Shaping a minibinder for a (di)nucleoside polyphosphate hydrolase

An isoleucine sits in a surface loop of our target, a greasy side chain followed by a glycine and a proline, with positively charged residues nearby. The target is a (di)nucleoside polyphosphate hydrolase from the bacterial candidate phyla. Every structure and every verdict on binding here came from prediction, and none was measured.

The target sequence: MTPKFCFTASVFLIHNDKVLLIKHKKLNMWLGPGGHIDENELPHLAAEREFFEETGLRVKVYSAYKKLSISSKDDRFFHPLPFAINEHWVCKENYERRLLAEKNKAEFAPETKWPKGCEKHLNFTYLAKLIGPLEINPAEGESQEITWFSLEDLKGKDKKGLMEDIFKELLKAFELAKSSHS

The starting binder, 69 residues long: MSVEEYEQAFEEAKTWEEYKQVGREASDHAAERERNEPDPEYDEALEELLLEFADNQEEMKKILEAANQ

Here is the predicted structure of the unmutated complex.
Amino acid sequence: MTPKFCFTASVFLIHNDKVLLIKHKKLNMWLGPGGHIDENELPHLAAEREFFEETGLRVKVYSAYKKLSISSKDDRFFHPLPFAINEHWVCKENYERRLLAEKNKAEFAPETKWPKGCEKHLNFTYLAKLIGPLEINPAEGESQEITWFSLEDLKGKDKKGLMEDIFKELLKAFELAKSSHS
Amino acid sequence: MSVEEYEQAFEEAKTWEEYKQVGREASDHAAERERNEPDPEYDEALEELLLEFADNQEEMKKILEAANQ
């Protein structure tokens, strides 16, 4: 039985040569603000919505890679591209609990940190620009650990406390944001 | 509202609060259209305008606040 995916979206906002990160409560890691994509919600709009909820900042997602901008003659619409799509575990215990419940013909009971039964996330990672005032005000219940990091900060200070794969994504994000700004 | 009307609203803003409000309204409208009534030409033009707003807003804040002192 294969693990299940939840679909999530997140933003690296690079502004004045720094990226805004939050310390994710459940994962205990510095990440771009983001969260679950709601039913019938476009991934880039989920990223913008979750970013606002977690930071109080309004952002507009943009494509770092050239997207198709073909007018729809076949009822097709092309939306902003993420610069990365990653898959990662969030709760291996929920997977194990679900396998055991099926084997025993019992009701599945998710782990309390992940009550939706999340096992893995498939995350769409976006770049965005700040549209509005720079006034950080996370919604009640969100992480209060929100910090701007320069690329130098990430190389010297946070490399030891930041997962290597997230650091690779951040390096790419800084590269792409500089190219898009030219 | 047309993209040209948003462009004019940005140009006519006399205070930072007015300029900022135009940006918010354009952003909310863009998201609503992408969700409900997508139109590739309109949506692309409005996205370009919003990204230009994003790039210019800090300089415009300084200009508009200075003009109102």
């Amino acid at each position: 039985m294969t693990p299940k995916f939840c679909f999530t979206a997140s933003v690296f906002l690079i502004h004045n040569d720094k990226v805004l990160l939050i310390k994710h409560k459940k994962l205990n890691m510095w990440l771009g603000p983001g969260g679950h994509i709601d039913e019938n919600e476009l991934p880039h709009l989920a990223a913008e919505r979750e970013f606002f909820e977690e930071t109080g900042l309004r952002v507009k997602v943009y494509s770092a890679y050239k997207k198709l901008s073909i007018s729809s003659k076949d009822d097709r619409f092309f939306h902003p591209l993420p610069f990365a799509i990653n898959e990662h575990w969030v709760c291996k215990e929920n997977y194990e609990r679900r396998l055991l419940a099926e084997k025993n013909k019992a009701e599945f009971a998710p782990e309390t940190k992940w009550p939706k039964g999340c096992e893995k996330h498939l995350n769409f990672t976006y770049l965005a620009k700040l549209i509005g005032p720079l006034e950080i005000n996370p919604a009640e219940g969100e992480s209060q650990e929100i910090t701007w990091f320069s690329l130098e900060d990430l190389k010297g200070k946070d490399k030891k406390g930041l997962m290597e794969d997230i650091f690779k994504e951040l390096l790419k994000a800084f590269e792409l944001a500089k190219s898009s700004h030219s | 509202m047309s993209v040209e009307e948003y462009e004019q609203a940005f140009e006519e803003a006399k205070t930072w609060e007015e300029y900022k409000q135009v940006g918010r309204e354009a952003s909310d409208h863009a998201a609503e259209r992408e969700r409900n009534e997508p139109d590739p030409e309109y949506d692309e033009a409005l996205e370009e305008l919003l990204l230009e707003f994003a790039d210019n807003q800090e300089e415009m804040k300084k200009i508009l606040e200075a003009a109102n002192q």

The binder met the target with its second and third helices. Each step made replacements in the best design so far, which I call the baseline.

The first step was R35E+Q57F. The binder's R35, in helix 2, grazed target L45, while Q57, in helix 3, lay against target I131 and G132 and hydrogen-bonded to the backbone of L130 and G132. My guess from the prediction is that the pair greatly weakened binding. No reliable pose emerged. Phenylalanine cannot make glutamine's hydrogen bonds, a plausible cause, though R35E may have contributed.

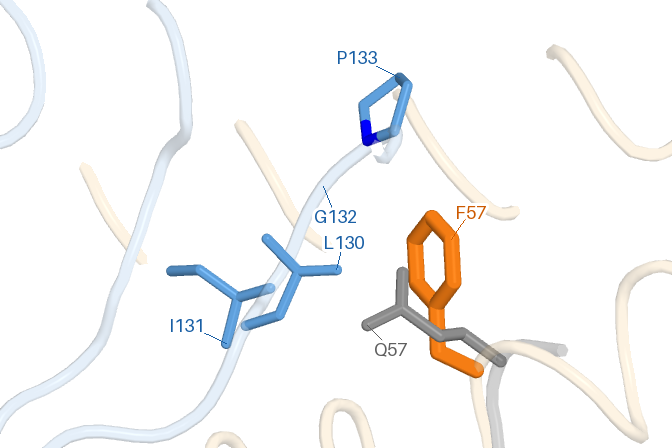
Q57F beside target L130 through P133, with the old side chain gray, the new one orange and the target's residues blue. Throughout, dashed lines are the polar contacts of just the one model drawn; only those that persist from model to model count as bonds in the text.

Next came L50F+Q57M, pairing that glutamine with a helix 3 leucine that brushed target K60 and I131. Placed in the baseline, these replacements shifted predicted binding sharply for the worse. The binder could not be placed with confidence. Methionine has roughly glutamine's reach but lacks its amide, so length alone may not have sufficed.

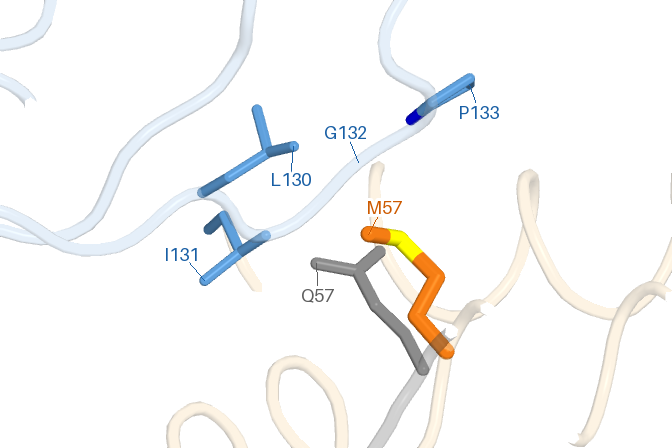
Q57M beside target L130, I131, G132 and P133.

S27Q+R35H changed two helix 2 residues that only skimmed target I131 and L45, respectively. This variant bound about equally, the prediction suggested. Q27 hydrogen-bonded to the backbone of target V59 and rested on I131, while H35 stayed peripheral. The added contacts brought no evident net benefit, and the baseline stood.

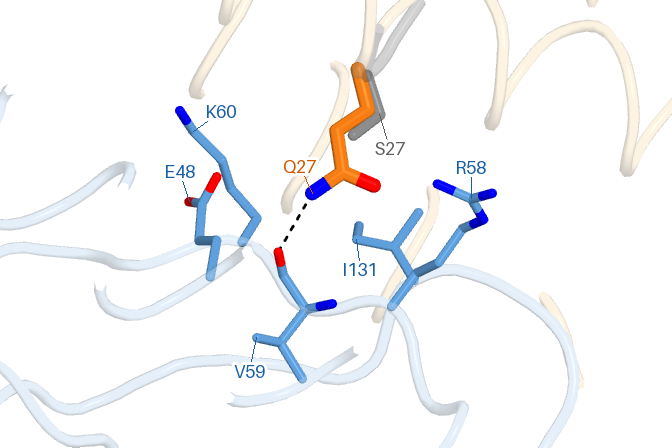
S27Q among target R58, V59, K60 and I131.

P38D+P40I replaced two prolines where a loop led into helix 3. Both lay against target F77, and P40 also met S71. With these in place, the binder was predicted to fall far below the baseline. It had no dependable pose. Prolines restrict the backbone and pack well on aromatic rings, and either role may have been missed.

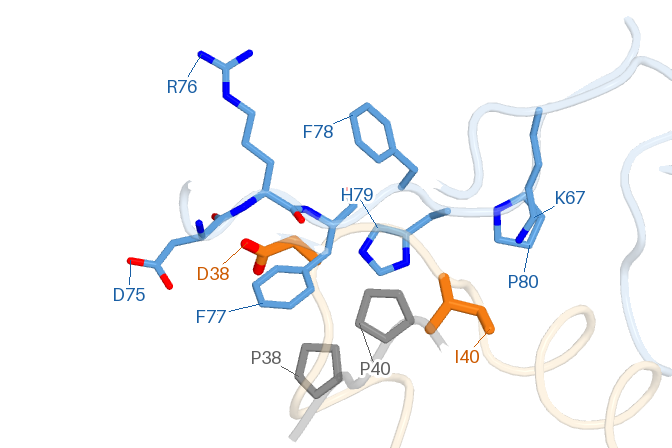
P38D+P40I laid onto the earlier pose, near target K67 and D75 through P80.

In K20D+S27K, both on helix 2, the old lysine leaned on target P133 and the serine lightly touched I131. Given this pair, the model expected diminished binding. The pose was uncertain. Aspartate may have been too short to cover P133, or the new lysine may have been repelled by target R58.

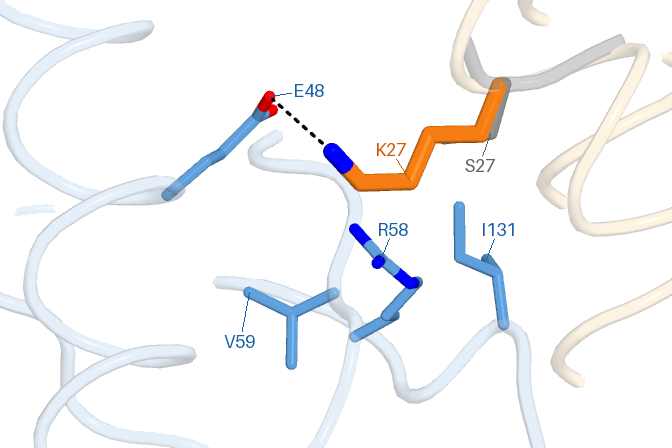
S27K near target E48, R58, V59 and I131.

E44Q+Q57F returned to the glutamine that held the target loop's backbone, along with a helix 3 glutamate at the edge of target S69. My reading of the prediction is that this weakened binding. Again no trustworthy pose appeared. Q57F had now fared badly with two different partners, which cast suspicion on it without isolating it.

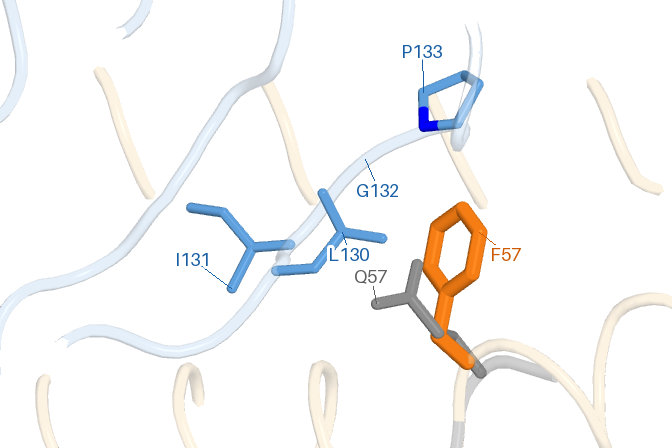
Q57F next to target L130 through P133.

P40L+E58F altered the proline resting on target S71 and F77, and a helix 3 glutamate hydrogen-bonded to target H15. Introduced into the baseline, the pair moved modelled binding steeply downward. The binder found no convincing placement. Losing proline's rigidity or glutamate's hydrogen bond could each have been responsible.

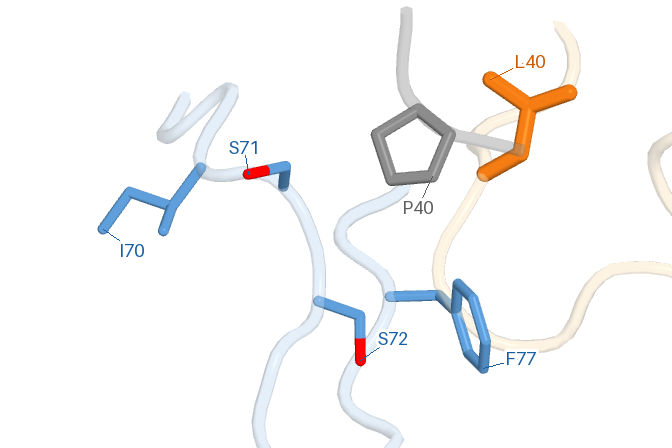
P40L laid onto the earlier pose, near target I70, S71, S72 and F77.

E25D+E37D shortened two acidic side chains, in helix 2 and the following loop, neither in steady contact with the target. This variant probably bound better, by the prediction, and became the baseline. Neither aspartate made a lasting contact either, so the contacts did not explain the gain.

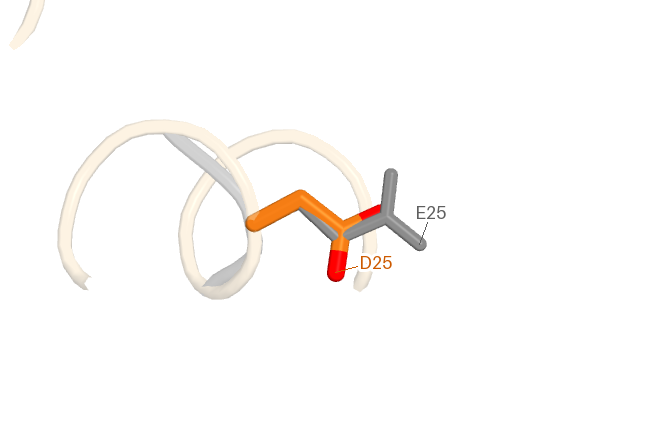
E25D, with no target residue close enough to draw.

L50P+Q57N revisited the leucine that brushed target K60 and I131 and the glutamine bonded to the backbone of target L130 and G132. With these in place, the binder badly underperformed the baseline in the model. No pose could be trusted. Proline likely disrupted helix 3, and asparagine, although it keeps the amide, may have fallen short of the loop.

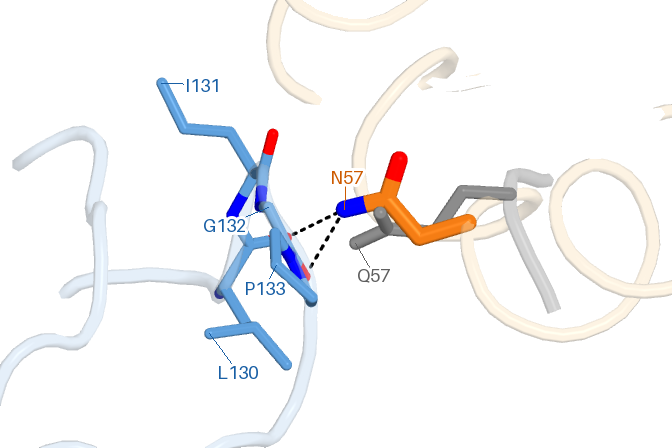
Q57N beside target L130, I131, G132 and P133.

E7K+W16Y reversed a charge in helix 1 and shrank an aromatic ring in helix 2, at positions with no steady target contact. Given these replacements, the model expected greatly improved binding, and they joined E25D+E37D in the baseline. Neither new residue engaged the target, but the pose shifted. The binder's K20 gained a salt bridge to target E135, and R24 left the like-charged target R58 to lie on P133. Meanwhile, binder E34 lost its hydrogen bond to H44, and P38 left F77. Better charge pairing may explain the gain, though how either replacement brought it about was unclear.

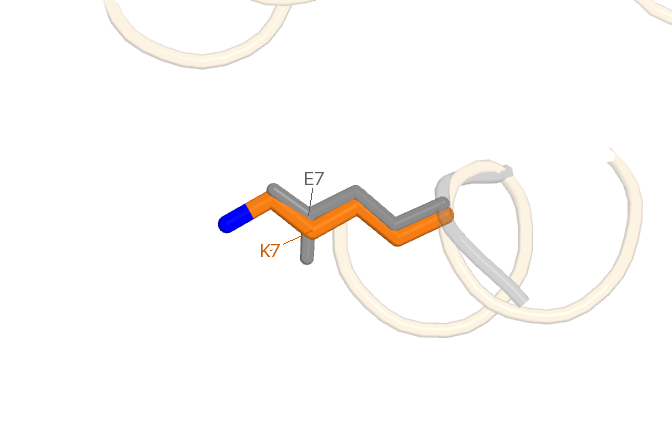
E7K, with the old binder laid onto the new pose and no target residue near enough to draw.

L50H+A54L came next. In the new pose both old residues rested on target I131, and A54 also on L130. I would guess from the prediction that the pair severely weakened binding. There was no credible pose to inspect. Histidine may have been too polar for the isoleucine, or leucine too bulky for the space alanine had occupied.

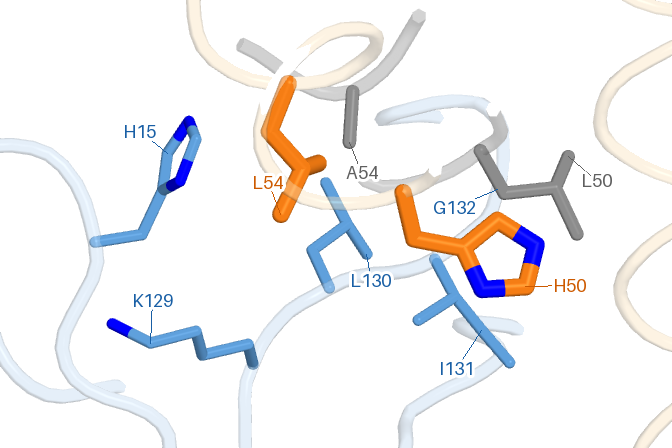
L50H+A54L near target H15 and K129 through G132.

R24K+E47D kept both charges. The binder's R24 lay on target P133 and formed a salt bridge with E135, while E47, in helix 3, leaned on target K60. Placed in the baseline, the pair shifted computed binding very unfavorably. D47 gained a salt bridge to K60, but the pose moved, K24 made no steady contact, and binder K20 lost P133 and E135. New contacts from binder P40 and E44 evidently did not compensate. Arginine's longer reach and broad charged tip may have helped hold helix 2 against the loop.

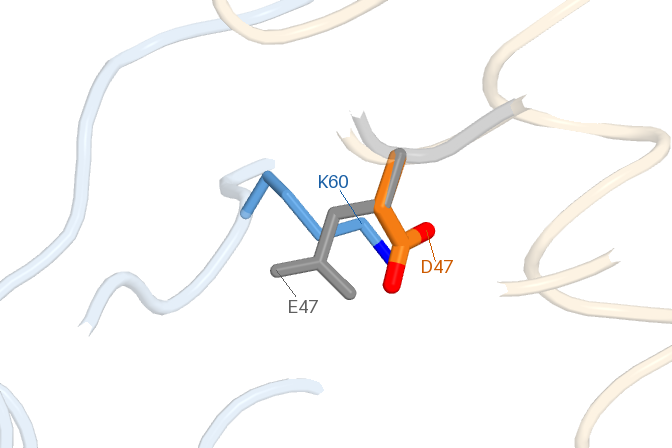
E47D beside target K60, with the old binder laid onto the new pose.

E47F+L50S changed the helix 3 residues lying on target K60 and I131, respectively. This variant probably bound worse, according to the model. F47 touched both target residues and S50 still met I131, but binder L51 lost its contact there. Serine likely covered the isoleucine less well than leucine, and phenylalanine offered the lysine no opposite charge.

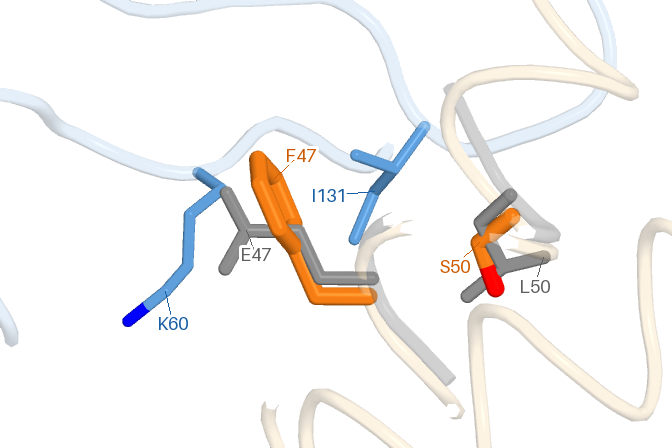
E47F+L50S beside target K60 and I131.

Then came E34Q+L51F. The binder's E34, in helix 2, lay on target L45 and formed a salt bridge with K60, close to the like-charged E48, while L51 rested on target K129 and I131. With the pair in place, the binder was predicted to trail the baseline. Q34 hydrogen-bonded to K60, F51 added a contact with it, and binder E47 picked up a salt bridge to it. Perhaps the charge at 34 was worth its repulsion from E48, or the larger ring fitted awkwardly.

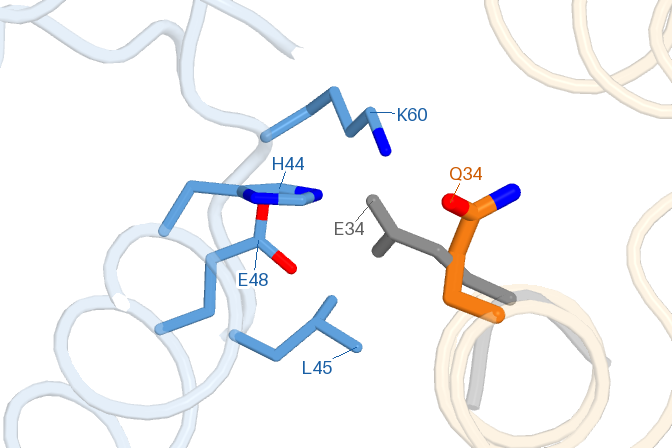
E34Q among target H44, L45, E48 and K60.

K20E+L51S replaced the lysine that met target P133 and paired with E135, and the leucine on target K129 and I131. Given these, the model expected much diminished binding. The pose shifted, leaving E20 on G132 and P133 and S51 hydrogen-bonded to K129. The binder's R24 lost P133 and E135 and returned toward R58. The reversed charge may have pushed helix 2 away from E135, while serine gave up nonpolar contact with I131.

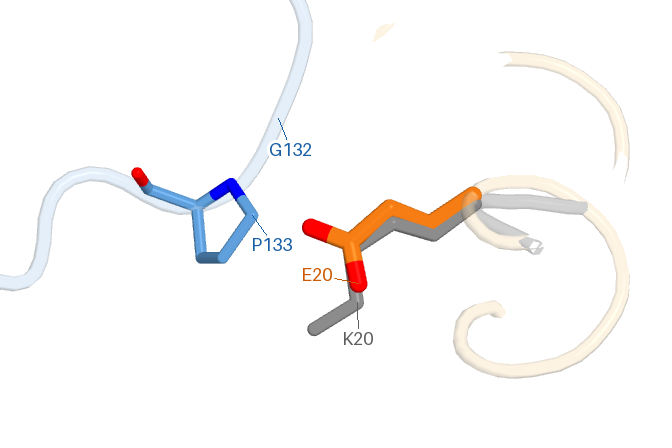
K20E near target G132 and P133, with the old binder laid onto the new pose.

A31S+L51V changed a helix 2 alanine against target R58, and again the leucine on K129 and I131. My guess, following the prediction, is that binding stayed about the same, and the baseline was kept. S31 added a hydrogen bond to R58, while V51 kept K129 but lost I131. A gain and a loss may have cancelled, or both may have been minor.

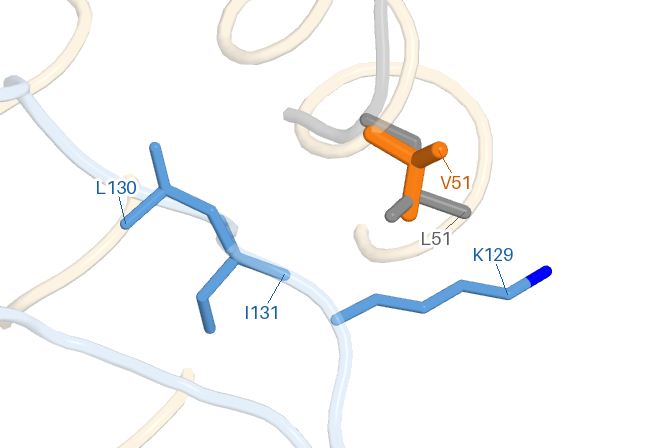
L51V beside target K129, L130 and I131.

The best design therefore carried E7K+W16Y+E25D+E37D. It had a confidently modelled interface and was predicted to bind far better than the start.

Its sequence: MSVEEYKQAFEEAKTYEEYKQVGRDASDHAAERERNDPDPEYDEALEELLLEFADNQEEMKKILEAANQ

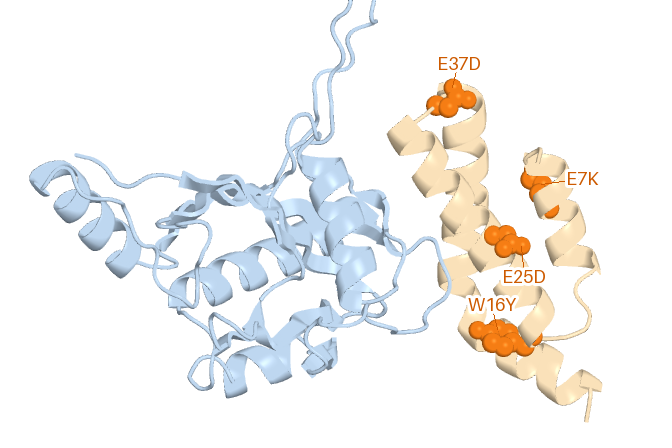
The final complex, with the target pale blue, the binder pale orange and the side chains that differ from the start as orange spheres.

So what did this target want? On helix 2, the predictions favored matched charges: binder K20 and R24 over target P133 and E135, D28 against R58, and E34 against K60. On helix 3, they favored nonpolar L50 and L51 and a small A54 around target I131, with F53 on G132 and P133, and a glutamine at 57 bonding to the loop's backbone, finally at G132 and L134. Binder positions 27, 31 and 35 showed some tolerance, as did 51 for valine.

Because replacements came in pairs, blame on any one remains an inference. Still, the predictions disfavored every variant that replaced L50, Q57 or P40, made position 20 acidic, or traded R24 for lysine. Both predicted gains came from residues with no steady target contact, which argues for preserving the contacting side chains and exploring the positions around them.